Biochemist: A phenylalanine at the start of a helix stands out in this largely helical site on GrpE, from bacterial candidate phyla.

The target is: MTNTQDNTNTQDNTDIPDNTDNTEEKITEETQEVLELTDIEKLEEENKNLNDKLLRTTADIQNMKRRAIEERITARFDGAKNLLTPMVKTIDDLHRAFTHIPEDLQENKFIKSLQSIEESLTKTLVEQGVEFFGEVTEAFDANLHDSMMMDPNTEKNIIAQVFEKGVMLKGKVVRHAKVSVGSK

The starting minibinder is: MKRVRELYAEARALLAQFRQLLKDYPKEEDEDDPAAVAENDSILQQMRAVFTEMADELIKVMQ

Structural biologist: All the structures and binding effects here are predictions, not measurements. Each mutant is made from the running best and compared with it.

Biochemist: In the binder's first helix, Leu15 rests against the target's Asp93 and Leu94. Is L15S beneficial?

Structural biologist: Yes, it is predicted to help, and it becomes the running best. Ser15 only grazes Leu94, while binder Glu31 gains target Asn108 and Lys109, and other contacts rearrange. The benefit may be indirect.

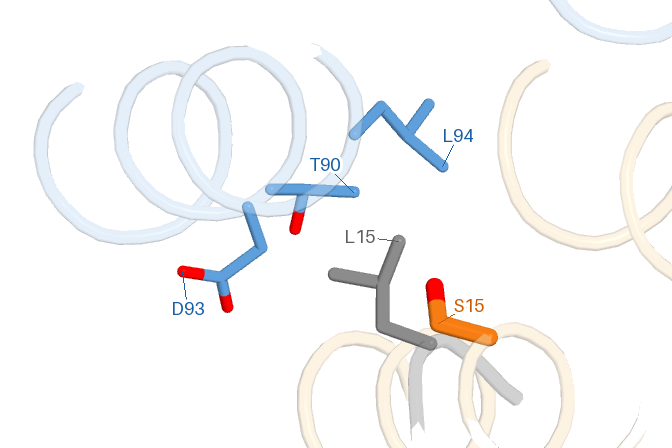
L15S near target Thr90, Asp93 and Leu94, with the old side chain gray, the new orange and target residues blue. Each close-up shows one of several predicted models, with close polar atoms joined by dashes; the text goes by what most predictions agree on, which may be fewer bonds.

Biochemist: Ala36, in the third helix, touches that phenylalanine, target Phe110. Would A36M make the complex more or less stable?

Structural biologist: Much less stable, in the prediction. No reliable pose emerges; perhaps methionine is too long for the space.

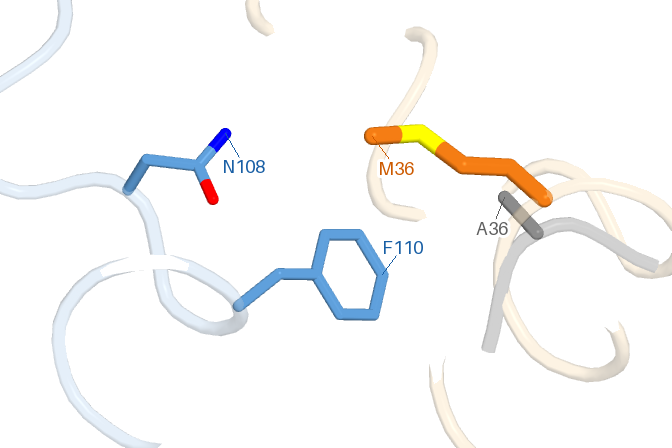
A36M beside target Asn108 and Phe110.

Biochemist: Further along, Met47 meets target Leu114. Characterise the outcome of M47K.

Structural biologist: Severely impaired predicted binding. The binder cannot be placed with confidence, plausibly because burying a charge among hydrophobic side chains is costly.

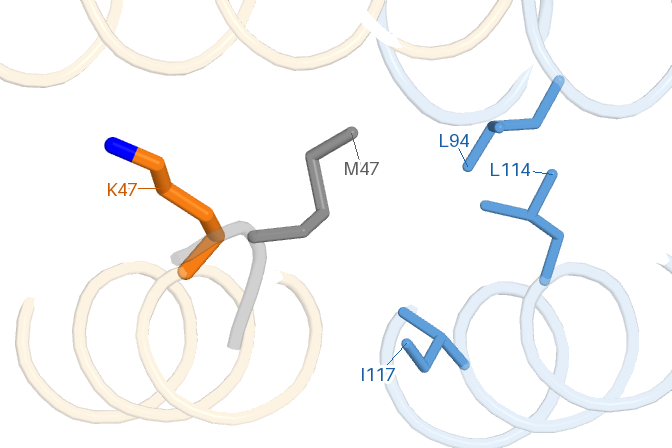
M47K with target Leu94, Leu114 and Ile117.

Biochemist: First-helix Ala11 brushes target Thr90, and third-helix Val61 covers target Gly79, Ala80 and Leu83. Does A11N/V61T help?

Structural biologist: No, it is computed to be detrimental. The pose shifts, Asn11 hydrogen-bonds to Thr90, and Thr61 loses Leu83. Lost hydrophobic packing may outweigh the new bond, but neither swap can be blamed alone.

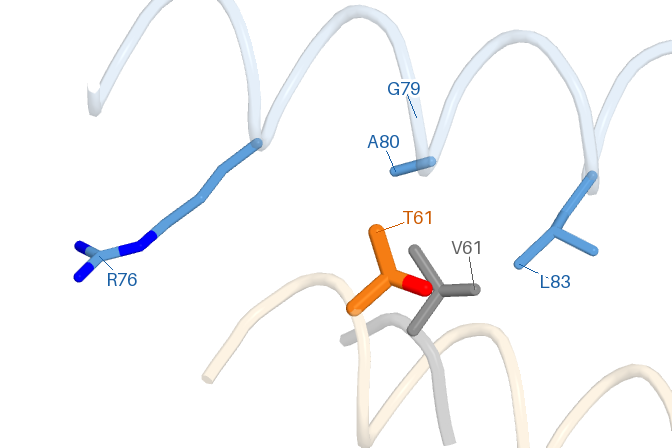
V61T with target Arg76, Gly79, Ala80 and Leu83.

Biochemist: Near the binder's end, Met62 lies against target Leu169 and Lys170. What would M62E do to stability?

Structural biologist: The modelled complex is far less stable, with no trustworthy pose. Although glutamate could pair with lysine, this spot seems to need nonpolar packing.

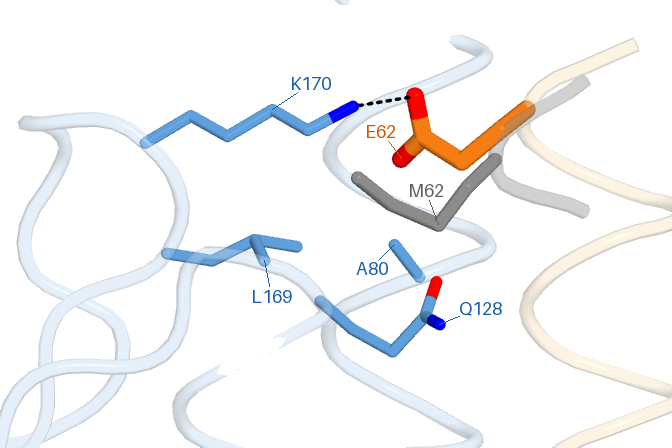
M62E with target Ala80, Gln128, Leu169 and Lys170.

Biochemist: First-helix Tyr8 contacts target Pro86, Lys89 and Thr90 and hydrogen-bonds to Asp93. How does Y8I fare?

Structural biologist: Predicted binding is impaired, and the placement is uncertain. Isoleucine has neither the ring nor the hydroxyl, and either could matter.

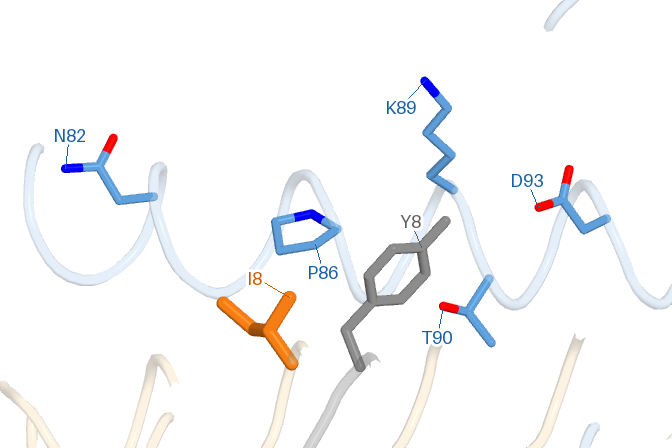
Y8I with target Asn82, Pro86, Lys89, Thr90 and Asp93.

Biochemist: Second-helix Glu31 hydrogen-bonds to target Asn108 and touches Lys109; third-helix Asn40 meets target Phe110. Is E31D/N40L beneficial?

Structural biologist: No, it is predicted to be highly detrimental. Without a dependable pose, contacts cannot tell us which swap is responsible.

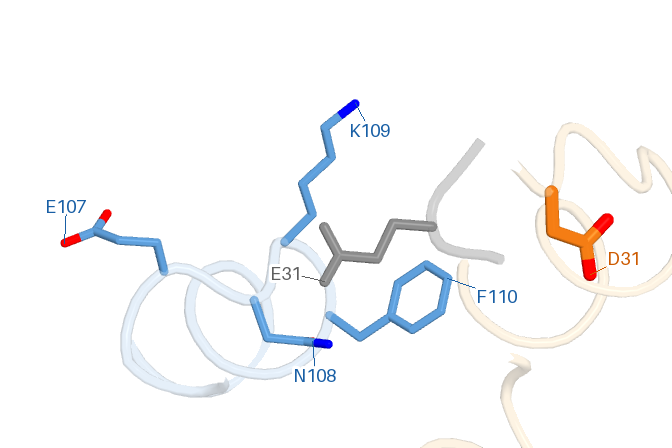
E31D, laid onto the earlier design's pose, near target Asn108, Lys109 and Phe110.

Biochemist: Third-helix Leu44 sits against target Ser113, Leu114 and Ile117. More or less stable with L44A?

Structural biologist: About equally stable, as modelled, so leucine stays. Alanine just skims Leu114 and Ile117, suggesting that bulk here is dispensable.

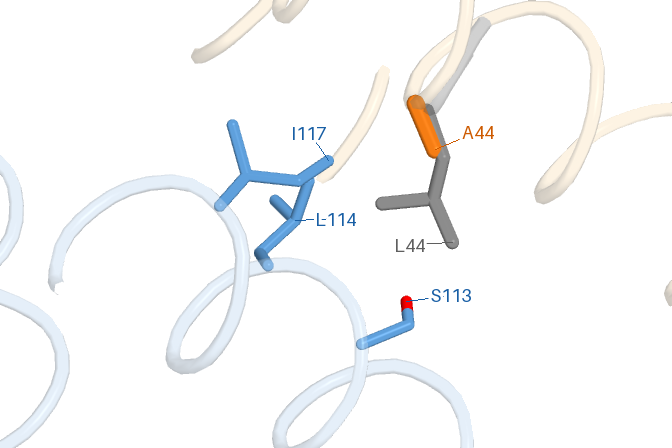
L44A facing target Ser113, Leu114 and Ile117.

Biochemist: Binder Glu31 still meets target Asn108 and Lys109, and third-helix Ile59 touches target Gln128. Characterise E31S/I59V.

Structural biologist: Greatly impaired binding is expected, and no convincing pose appears. Both side chains shorten and may lose their partners, though their effects cannot be separated.

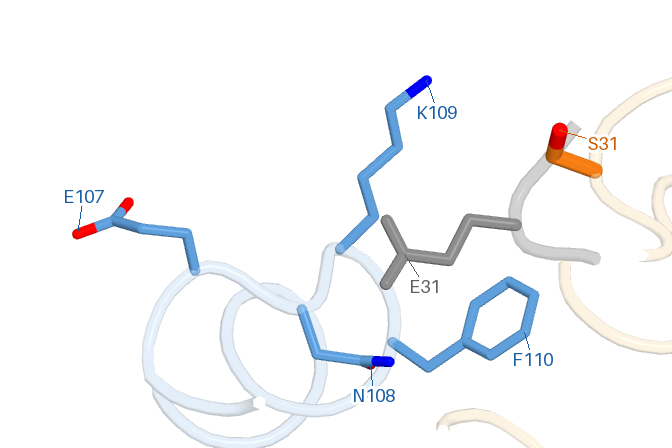
E31S, laid onto the earlier design's pose, near target Asn108, Lys109 and Phe110.

Biochemist: Early in the first helix, Val4 touches target Leu83 and Pro86. Does V4M aid engagement?

Structural biologist: Yes, the predicted gain is large, and this is the new running best. Met4 keeps both contacts and adds target Met87, probably because its longer chain reaches further across the hydrophobic patch.

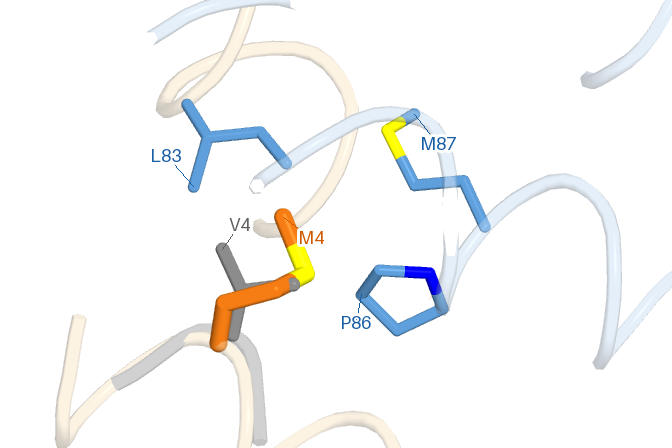
V4M against target Leu83, Pro86 and Met87.

Biochemist: With Met4 on target Leu83, Pro86 and Met87, would M4L raise or lower stability?

Structural biologist: It sharply lowers computed stability, so methionine stays. Leucine keeps Leu83 and Pro86 but, like valine, misses Met87. Hydrophobicity apparently needs the reach of a flexible, unbranched chain here.

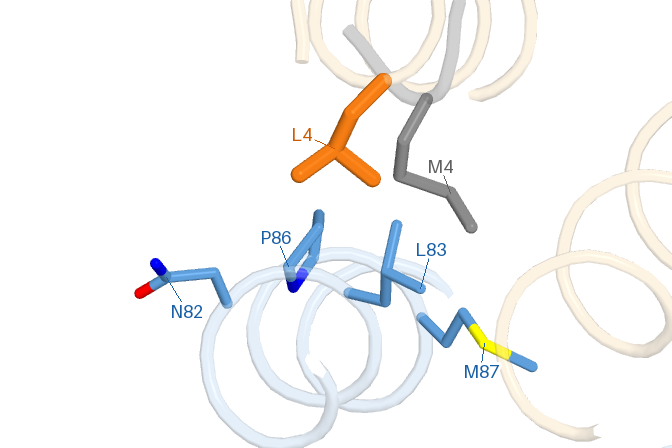
M4L with target Asn82, Leu83, Pro86 and Met87.

Biochemist: Binder Glu31 now hydrogen-bonds to target Asn108 and the Lys109 backbone. Third-helix Phe51 contacts target Thr90, Leu94, Ile117 and Leu121. What is the outcome of E31M/F51L?

Structural biologist: Improved predicted binding, and both swaps carry forward. Met31 trades those bonds for packing against target Leu105, and Leu51 keeps Ile117 and Leu121. Elsewhere, binder Phe18 regains target Ala97 and Phe98, which it lost with L15S, while binder Tyr8 loses its bond to Asp93. The repacking may explain the gain, but neither swap earns sole credit.

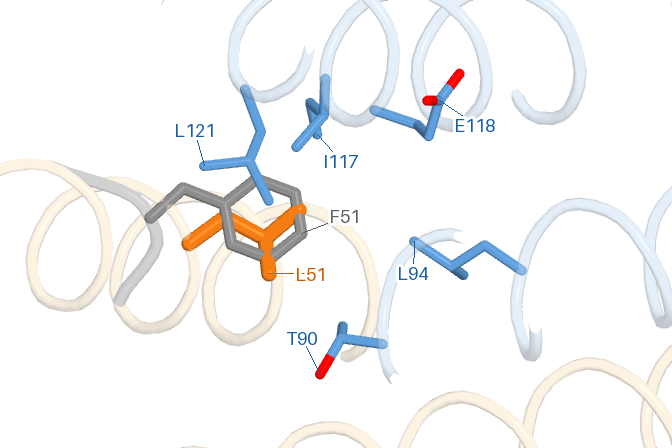
F51L with target Thr90, Leu94, Ile117 and Leu121.

Biochemist: Binder Met31 touches target Leu105, and binder Ile59 meets target Gln128. Is M31E/I59F beneficial?

Structural biologist: No, it is strongly detrimental in the prediction. Glu31 returns to target Asn108 and Lys109, Phe59 keeps Gln128, and binder Phe18 leaves Ala97 and Phe98. Undoing the repacking may be costly, but so may the bulkier Phe59.

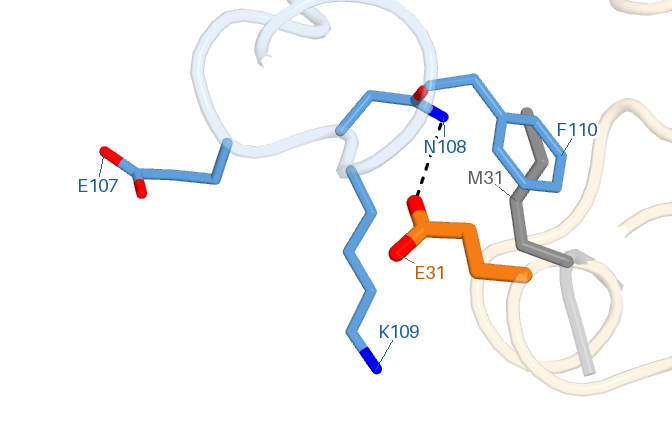
M31E, with the old binder laid onto the new pose, near target Asn108, Lys109 and Phe110.

Biochemist: Binder Leu44 now lies against target Phe110, Ser113 and Leu114. Would L44Q leave the complex more or less stable?

Structural biologist: Less stable, as computed. Gln44 hydrogen-bonds to Ser113 and the backbones of Phe110 and Leu114, while binder Phe18 loses target Ala97 and Phe98. Since alanine is tolerated in the earlier mutant, the trouble may be burying a polar group whose new bonds do not repay those lost with water.

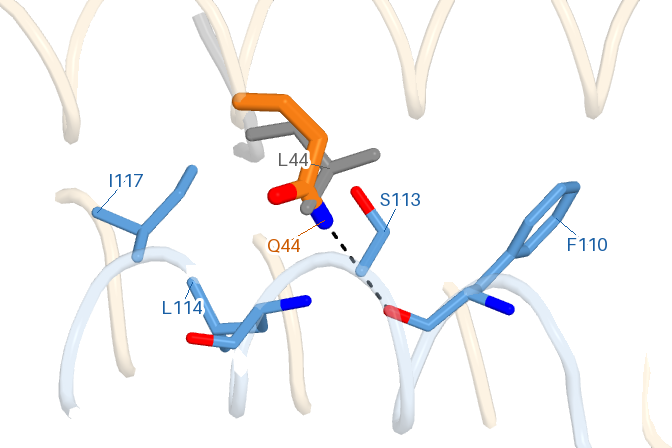
L44Q with target Phe110, Ser113, Leu114 and Ile117.

Biochemist: Third-helix Leu58 nestles among target Ala80, Leu84, Met87 and Gln128. Characterise L58F.

Structural biologist: Predicted binding is essentially unchanged, so leucine remains. The ring keeps those partners and adds target Leu125 and Val130. There seems to be room, but filling it brings no clear advantage.

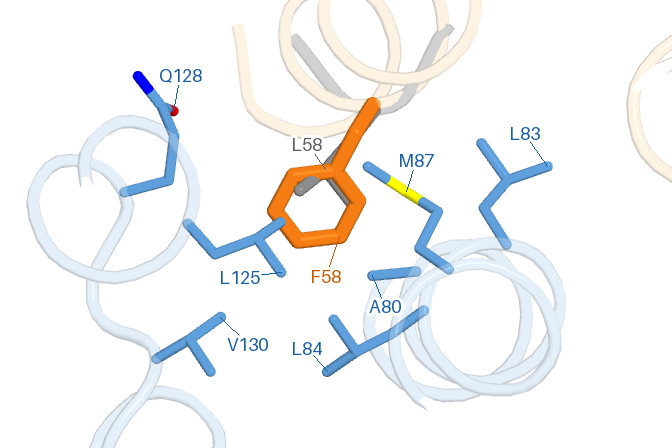
L58F with target Ala80, Leu84, Met87, Leu125, Gln128 and Val130.

Biochemist: First-helix Phe18 contacts target Ala97, Phe98, Ile111 and Leu114. Can F18M be regarded as beneficial?

Structural biologist: No, a large loss is predicted. Met18 touches only target Phe110 and Leu114, and binder Leu22 and Met47 lose target Ile101 and Leu94, respectively. The broad ring probably anchors the packing around it.

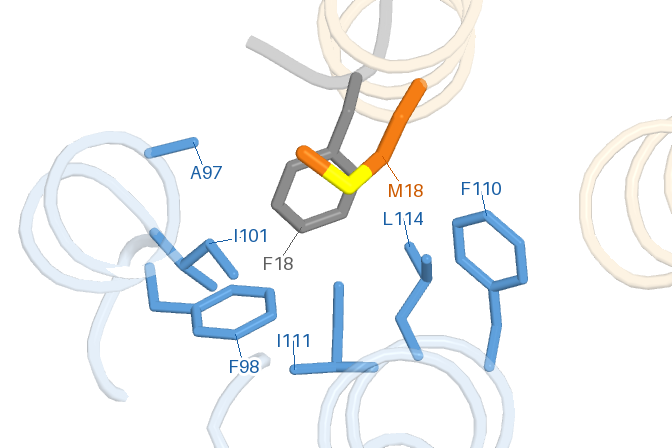
F18M with target Ala97, Phe98, Phe110, Ile111 and Leu114.

Biochemist: Which design is best overall?

Structural biologist: The one carrying V4M/L15S/E31M/F51L, predicted to bind far better than the start, with a confidently modelled interface.

Its sequence is: MKRMRELYAEARALSAQFRQLLKDYPKEEDMDDPAAVAENDSILQQMRAVLTEMADELIKVMQ

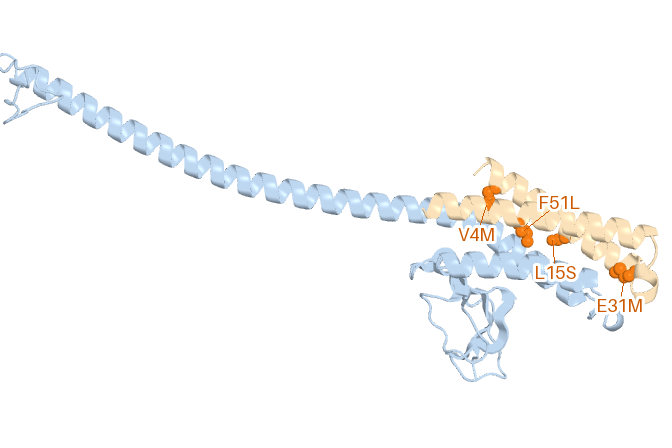
The whole final complex, target pale blue and binder pale orange, with side chains that differ from the start as orange spheres.

Biochemist: So what does this target want from a binder?

Structural biologist: The predictions favor a mostly hydrophobic face on the binder's first and third helices. The first wants methionine at 4 to reach target Met87, tyrosine at 8 over target Pro86 and Thr90, and phenylalanine at 18 against target Phe98 and Leu114. The third wants nonpolar chains such as methionine at 47, on target Leu114, and at 62, on target Leu169. Serine is preferred to leucine at binder position 15, and Met31 with Leu51 is favored as a pair.

Binder position 44 tolerates alanine, and 58 accepts a ring. The predictions argue against a long side chain at 36, lysine at 47, glutamate at 62 and glutamine at 44, and against assuming that extra contacts or hydrogen bonds alone make a better binder.